# Side-chain edits in a minibinder against a heptose bisphosphate phosphatase

A lone tyrosine, the only aromatic residue of the site, lay in a loop of the target, D,D-heptose 1,7-bisphosphate phosphatase from Alphaproteobacteria. The site also included several basic side chains and an alanine-rich helix.

Target sequence: MLVLLDRDGVLNEDRPDYVRSPAELRMLPGAVEGVRRLTEAGARVAVVTNQACVGKGIVSPSMLEEIHRKLRETILAGGGRLDAIFACTDLPSSHSERRKPAPGMLIEAMRQFGCQPAETVMVGDALRDMEAAARVGCGRILVRTGKGIATQAAGLPREVLPVRVAEDLREAAEQILETAR

Starting minibinder, 65 residues: QQIFDFDDMSPEELVEIFVKVFKQLGFPDSAEARAEAERALASGDPREIRRALREMLRAYEEERS

Backbone model:
Amino acid sequence: MLVLLDRDGVLNEDRPDYVRSPAELRMLPGAVEGVRRLTEAGARVAVVTNQACVGKGIVSPSMLEEIHRKLRETILAGGGRLDAIFACTDLPSSHSERRKPAPGMLIEAMRQFGCQPAETVMVGDALRDMEAAARVGCGRILVRTGKGIATQAAGLPREVLPVRVAEDLREAAEQILETAR
Amino acid sequence: QQIFDFDDMSPEELVEIFVKVFKQLGFPDSAEARAEAERALASGDPREIRRALREMLRAYEEERS
Repeated sequence: MLVLLDRDGVLNEDRPDYVRSPAELRMLPGAVEGVRRLTEAGARVAVVTNQACVGKGIVSPSMLEEIHRKLRETILAGGGRLDAIFACTDLPSSHSERRKPAPGMLIEAMRQFGCQPAETVMVGDALRDMEAAARVGCGRILVRTGKGIATQAAGLPREVLPVRVAEDLREAAEQILETAR
Repeated sequence: QQIFDFDDMSPEELVEIFVKVFKQLGFPDSAEARAEAERALASGDPREIRRALREMLRAYEEERS
């Protein structure tokens, strides 16, 4: 089983001015525990994140590595593991096939872990997360952290349904593990 | 577990969420966003309000992520 996570709004607090350093990385309630539960159950856990702040020159590639190092360390200290982090650093105007809602990073993750779409669930707080997953046939969970309350209220197009809803990543992990038996 | 139809949300609930998103994100440009939000709210139509909110969220994601 492969679980794909958005970073901002799922693992850590979303910032309108970006997470620009490890000090600005603040974990959301339930995030560390959610990853721990998935790891303990034998799931592979990967992050798939758009980080256009790098392409915009706001965050350097090396600073993004520092932020992601702290993210991995924080998760590990809580008893979980991030098995990979896939980041798209391209500008939105590039229309990169890796930039969600394009599914490129999800395809990369599935290939790296040898998992089929039927064995894969995307957890996100935004419509683009649901769209990327739907395009390749992955399971979909919307969390109500980050932008998730607003995403749900805006309504999801039929093309991304079905979508399960969870209050946060801890509850999303419970739903994933319940259906996996 | 909860795959559901959003057509049941009340206009008041939609308006409340719309206002929160507008204030929290500070986006799009407040003058244009305010005008669009006011037109959608004045319609009283939950589908118009949802469409406006969805477009605001897409614009935020395109610009900020």

All structures and outcomes described here were computed, and none was measured.

In the starting model, the binder's first and third helices covered target Ala150, Ala153 and Ala154, while its N-terminal loop lay around target Gln152 and Leu156. Its C-terminal end reached target Tyr18, Arg99, Arg128 and Lys147. Each step applied script-chosen edits to the best design so far, so every edited residue belonged to the binder.

## 1. Ile3→Val, Leu14→Lys and Arg58→Lys

When introduced into the starting binder, these edits impaired predicted binding. Ile3 had rested against target Pro162, Leu14 had grazed target Ala153, and Arg58 had formed a salt bridge with target Glu131. None of the replacements held a lasting contact, even though lysine preserved the charge at position 58.

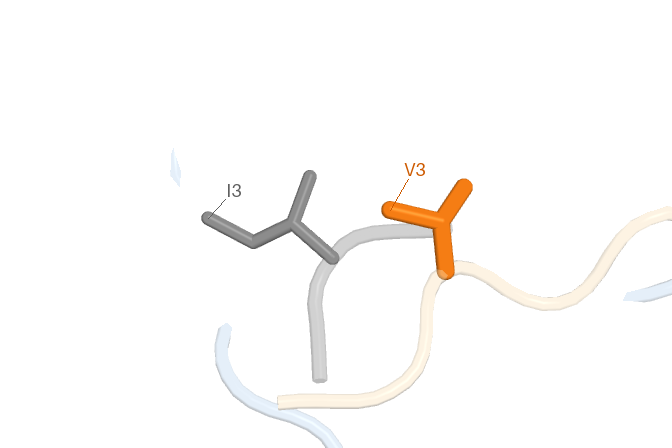
Ile3→Val, with the old binder laid onto the new pose, the old side chain gray and the new one orange; target residues, blue in close-ups, are too distant to appear. Throughout, dashed lines are the polar contacts of just the one model drawn; the text goes by what most predictions agree on, which may be fewer bonds.

## 2. Leu57→Asn

Against the starting design, Leu57→Asn likely lost on predicted binding. The third-helix leucine had covered target Ala150, and the variant could not be placed reliably. A polar amide was presumably a poor partner for the alanine's methyl group.

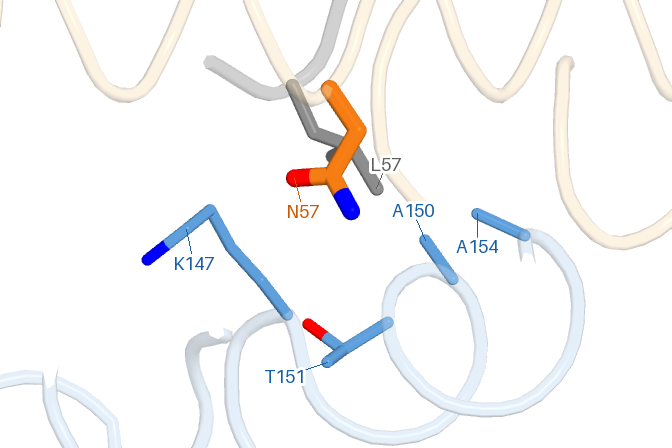
Leu57→Asn beside target Lys147, Ala150, Thr151 and Ala154.

## 3. Phe4→Leu, Leu57→Ile and Arg58→Val

This combination was expected to weaken binding. Phe4 had lain against target Gln152 and Val165, Leu57 against target Ala150, and Arg58 had paired with target Glu131. The variant's placement was uncertain. Lost charge or β-branched residues in the helix might have contributed, but no edit was isolated.

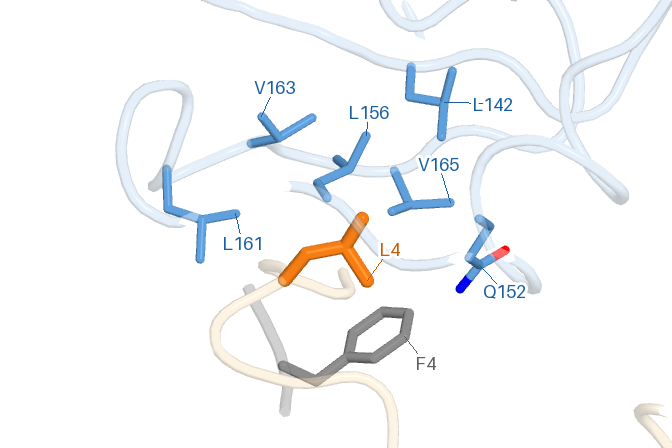
Phe4→Leu among target Leu142, Gln152, Leu156, Leu161, Val163 and Val165.

## 4. Arg50→Val

With Arg50→Val, modelled binding deteriorated. The third-helix arginine had leaned on target Ala154, and no dependable pose emerged without it. Valine, short and uncharged, may have lacked the necessary reach.

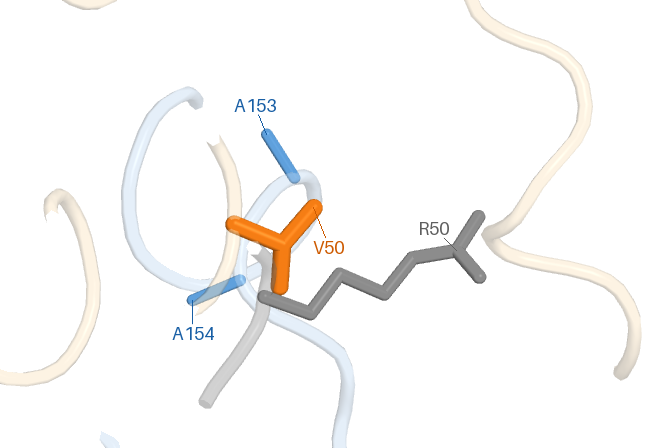
Arg50→Val near target Ala153 and Ala154.

## 5. Arg50→Lys, Glu61→Leu and Ser65→Ala

The predicted effect of these edits on binding was strongly negative. Besides altering the residue against target Ala154, they removed the Glu61 carboxylate that had bridged to target Arg128 and Lys147, and the Ser65 hydroxyl that had hydrogen-bonded to the same arginine. No trustworthy complex resulted, plausibly because this basic patch had lost its polar partners.

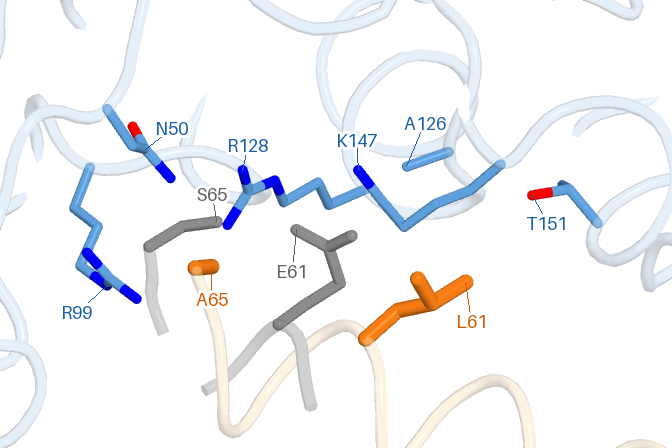
Glu61→Leu and Ser65→Ala, laid onto the earlier design's pose, near target Arg99, Arg128 and Lys147.

## 6. Val21→Asn

The computed reading of Val21→Asn was a probable gain in affinity, and the edit was carried forward. The first-helix valine had sat against target Ala150, which asparagine only brushed. Elsewhere, binder Ile17 gained contact with target Ile149, binder Leu53 reached target Ala150, and binder Arg50 hydrogen-bonded to the backbone of target Ala153. Some contacts lapsed, including the packing of binder Glu61 against target Lys147. The benefit therefore seemed to come from a resettled interface more than from the amide itself.

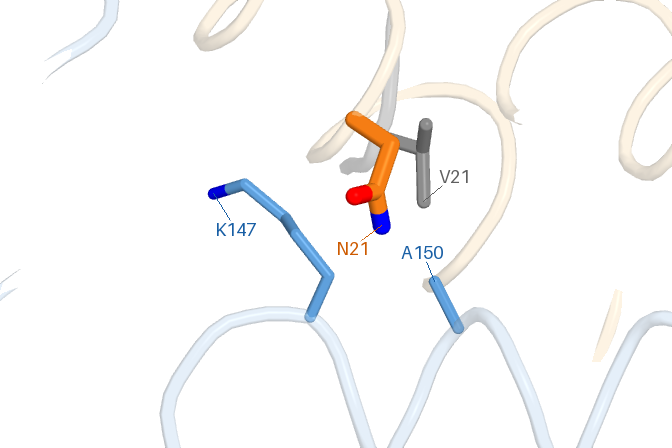
Val21→Asn beside target Lys147 and Ala150.

## 7. Phe4→Val and Arg54→Val

Introduced into the Asn21 design, this pair impaired predicted binding. Position 4 lost its faint contact with target Gln152. Val54 still touched target Ala154 but could not reproduce arginine's hydrogen bond to that residue's backbone, a possible cause of the decline. The backbone of binder Arg64 also released target Tyr18.

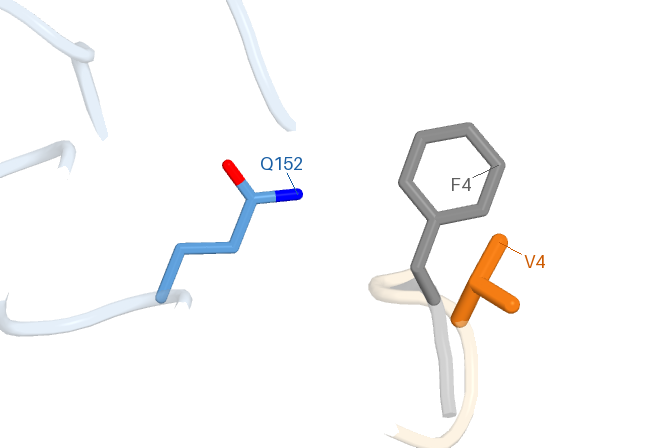
Phe4→Val near target Gln152.

## 8. Phe6→Tyr, Glu62→Arg and Ser65→Gly

Against the best design so far, these edits likely lost on modelled binding. Position 6 left target Gly155 to hydrogen-bond with target Arg144, and the Arg62 backbone bonded to target Arg99. Gly65 exchanged serine's bonds to target Arg99 and Arg128 for backbone bonds with target Gln51 and Ala52. The whole pose shifted, and binder Met9 and Ile17 lost contacts with the alanine-rich helix, which may have outweighed the new bonds.

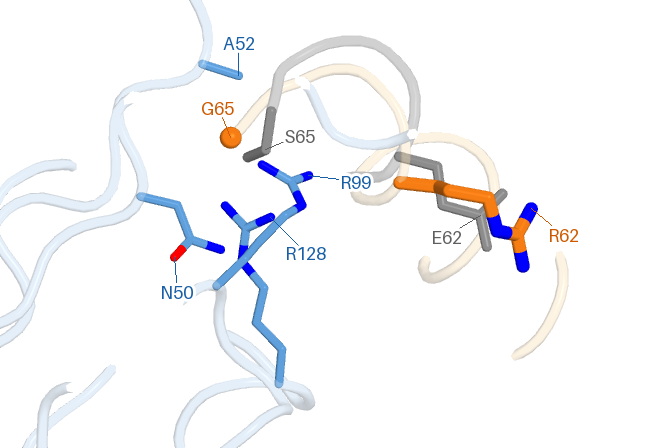
Ser65→Gly and Glu62→Arg with target Asn50, Ala52, Arg99 and Arg128.

## 9. Leu57→Phe and Tyr60→Arg

These edits were expected to weaken binding greatly. Leu57 had fitted against target Ala150, while Tyr60 had hydrogen-bonded to target Asp14 and touched target Pro16. The variant had no convincing pose. Phenylalanine may have been too bulky, or arginine unwelcome near target Lys147.

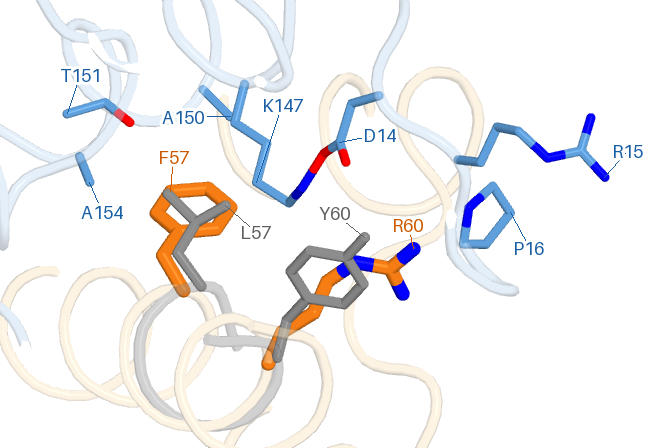
Leu57→Phe and Tyr60→Arg near target Asp14, Pro16, Lys147 and Ala150.

## 10. Phe6→Tyr and Phe22→Trp

With this pair, predicted binding improved over the best design so far, and both edits were kept. Phe6 had rested on target Gly155, whereas Tyr6 merely skimmed target Leu156. Position 22, in the first helix, made no persistent target contact before or after, and binder Glu63 lost a backbone bond to target Tyr18. The contacts did not explain the gain.

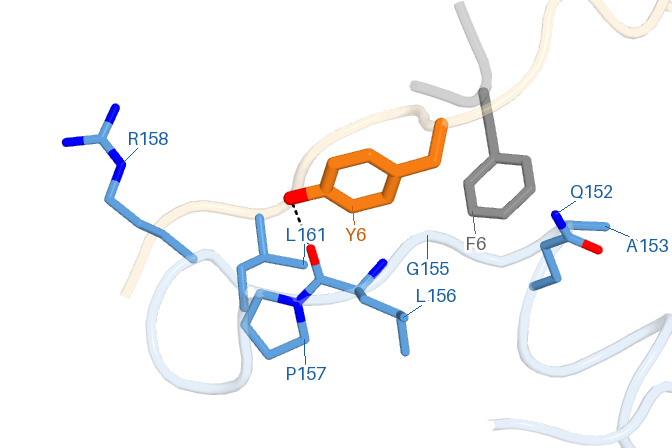
Phe6→Tyr near target Gln152, Ala153, Gly155 and Leu156.

## 11. Gln2→Asp, Ile3→Asn and Ser65→Gly

The computed effect of these edits on binding was positive, and all were carried forward. Loop positions 2 and 3 had no stable target contact in either form. Gly65 gave up serine's bond to target Arg128, retained the backbone bond to target Arg99 and added one with target Ala52. Glycine's flexibility may have helped seat the terminus, although the same edit had been part of the loss in step 8 and could not be credited alone.

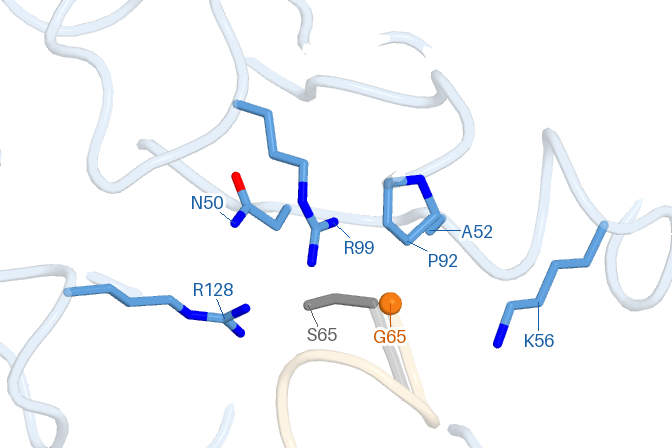
Ser65→Gly among target Asn50, Ala52, Arg99 and Arg128.

## 12. Phe4→Tyr, Leu53→Val and Glu61→Lys

The prediction for this set was a probable large loss in affinity. Phe4 had contacted target Leu156 and Leu161, Leu53 had spanned target Ala150, Ala153 and Ala154, and Glu61 had lain against target Arg128. The variant could not be positioned with confidence. Charge reversal beside an arginine was a plausible cause, though the shorter valine might also have left the alanines poorly covered.

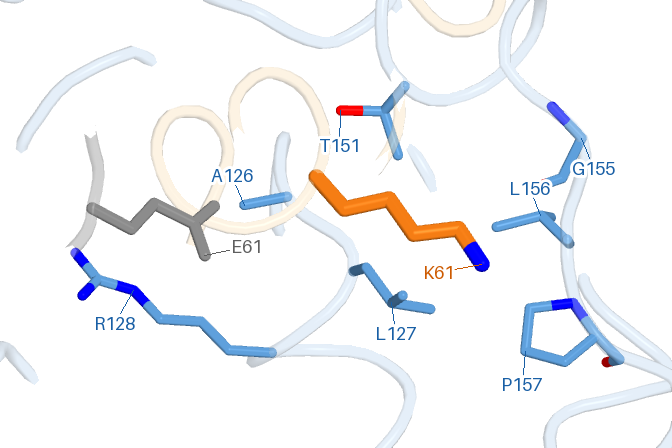
Glu61→Lys, laid onto the earlier design's pose, near target Ala126, Leu127, Arg128 and Thr151.

## 13. Tyr6→Trp, Arg64→His and Gly65→Asp

When introduced together, these edits impaired predicted binding. Trp6 extended tyrosine's contact with target Gln152 to Gly155 and Leu156, and Asp65 formed salt bridges with target Arg99 and Arg128. His64, however, only lay against target Pro16, where arginine had hydrogen-bonded with target Arg15 and Tyr18. That loss, or the cost of desolvating aspartate, may have outweighed the attractive new contacts.

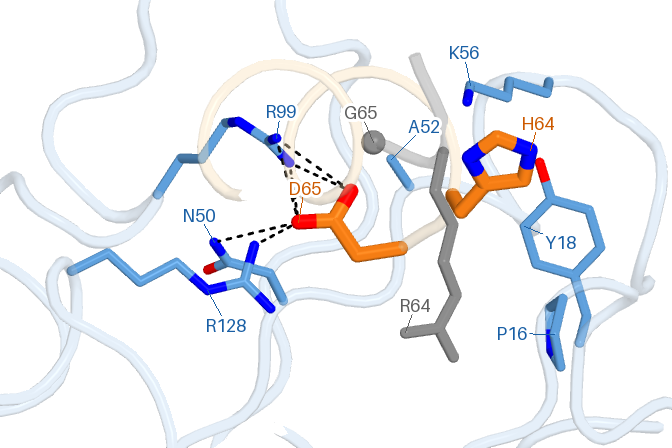
Gly65→Asp and Arg64→His with target Pro16, Tyr18, Arg99 and Arg128.

## 14. Glu61→Leu and Arg64→Tyr

Against the best design so far, this pair likely lost heavily on computed binding. Glu61 had engaged target Arg99 and Arg128, and Arg64 had engaged target Arg15 and Tyr18. No reliable arrangement was found for the variant. As in steps 5 and 12, a large decline accompanied removal of the glutamate, suggesting that its charge mattered.

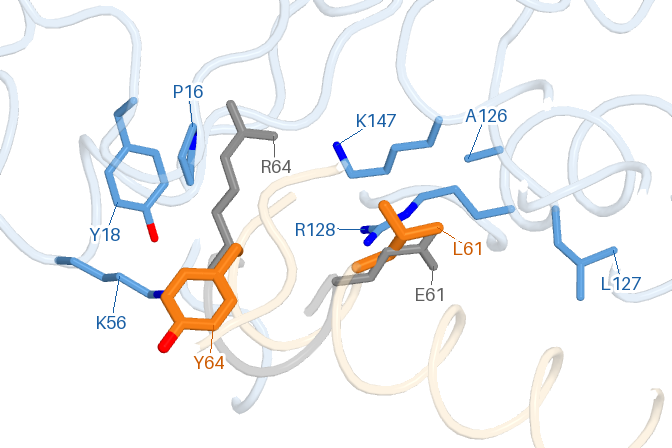
Glu61→Leu and Arg64→Tyr near target Pro16, Tyr18, Arg128 and Lys147.

## 15. Tyr6→Leu, Tyr60→Arg and Gly65→Asp

These edits were expected to weaken binding severely. Leu6 kept contact with target Gln152. Tyr60 had touched target Pro16 and Lys147; its replacement paired with target Asp14 but brought positive charge close to that lysine. Asp65 bridged to the same lysine while losing glycine's backbone bond with target Ala52. Repulsion at position 60 would fit both this step and step 9, though neither isolated it.

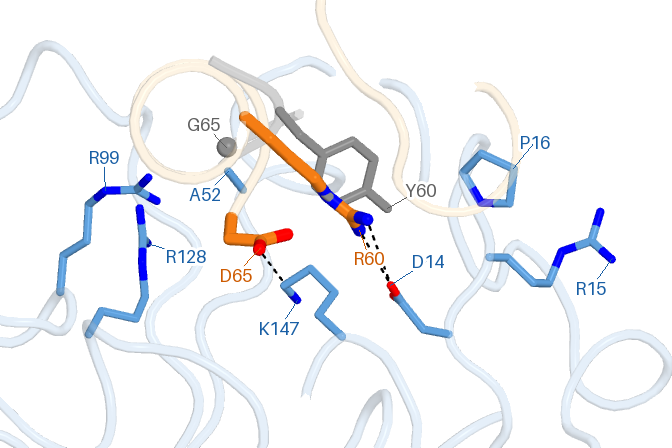
Gly65→Asp and Tyr60→Arg with target Asp14, Ala52, Arg128 and Lys147.

## 16. Val15→Ile

With Val15→Ile, modelled binding held about steady, and the edit was not retained. Neither side chain at this first-helix position engaged the target consistently, so the extra carbon presumably had little to act on.

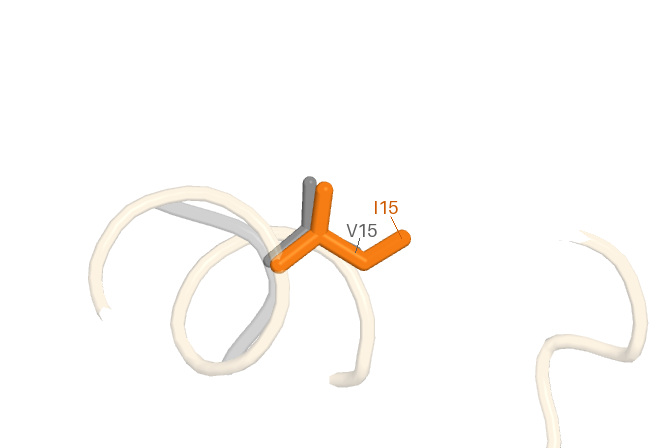
Val15→Ile, with no target residue near enough to be drawn.

## 17. Tyr6→Gln, Asn21→Ile and Leu53→Met

The computed reading of these edits was a probable gain in affinity, and they were kept. Position 6 moved from target Gln152 to Gly155. Where asparagine had scarcely reached target Ala150, Ile21 settled against both it and target Lys147. Met53 retained target Ala150 and Ala154 but not Ala153, and binder Gln24 gained a hydrogen bond to the backbone of target Gly146. Closer first-helix packing may have helped, but hydrophobicity alone could not explain position 21, since asparagine had earlier outperformed valine.

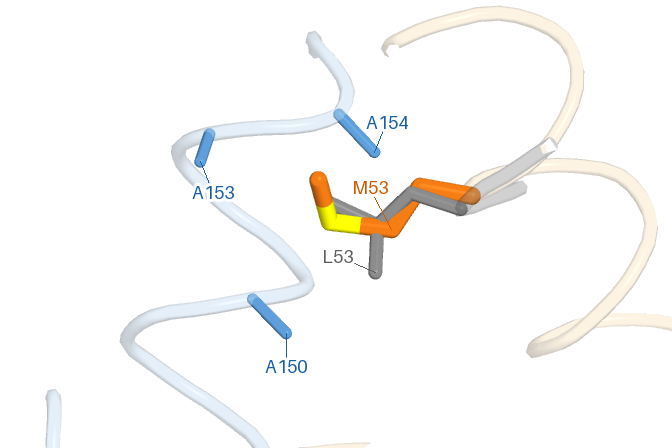
Leu53→Met beside target Ala150, Ala153 and Ala154.

## The final design and the target's preferences

Step 17 gave the best design overall, predicted to bind far better than the start and modelled with a confident interface. Its net edits were Gln2→Asp, Ile3→Asn, Phe6→Gln, Val21→Ile, Phe22→Trp, Leu53→Met and Ser65→Gly.

Final sequence: QDNFDQDDMSPEELVEIFVKIWKQLGFPDSAEARAEAERALASGDPREIRRAMREMLRAYEEERG

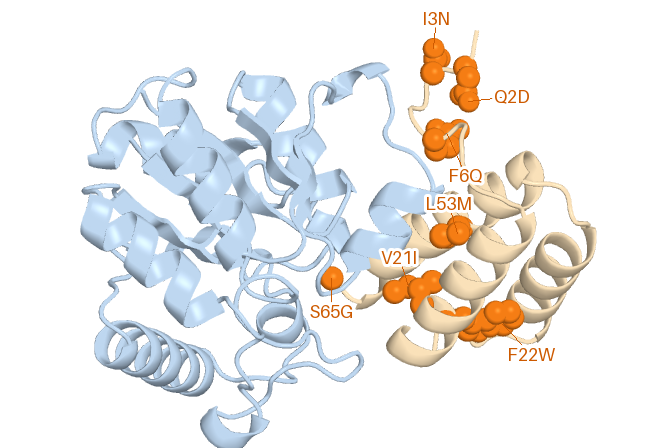
The final complex, with the target pale blue, the binder pale orange and side chains that differ from the start as orange spheres.

The predictions favored nonpolar cover for target Ala150, Ala153 and Ala154, supplied by binder Met9, Leu14, Ile17, Ile21, Met53 and Leu57, with binder Arg50 and Arg54 hydrogen-bonding to the backbone of that helix. Around the basic patch and target Tyr18, they favored binder Tyr60, an acidic Glu61, Arg64 and, in combination with other edits, a small terminal Gly65.

Single edits argued against asparagine at binder position 57 and valine at 50. Combined edits argued, less directly, against removing or reversing the charge at 61, placing arginine at 60, replacing the arginines at 54, 58 or 64, and ending the chain with aspartate, even where it formed new salt bridges.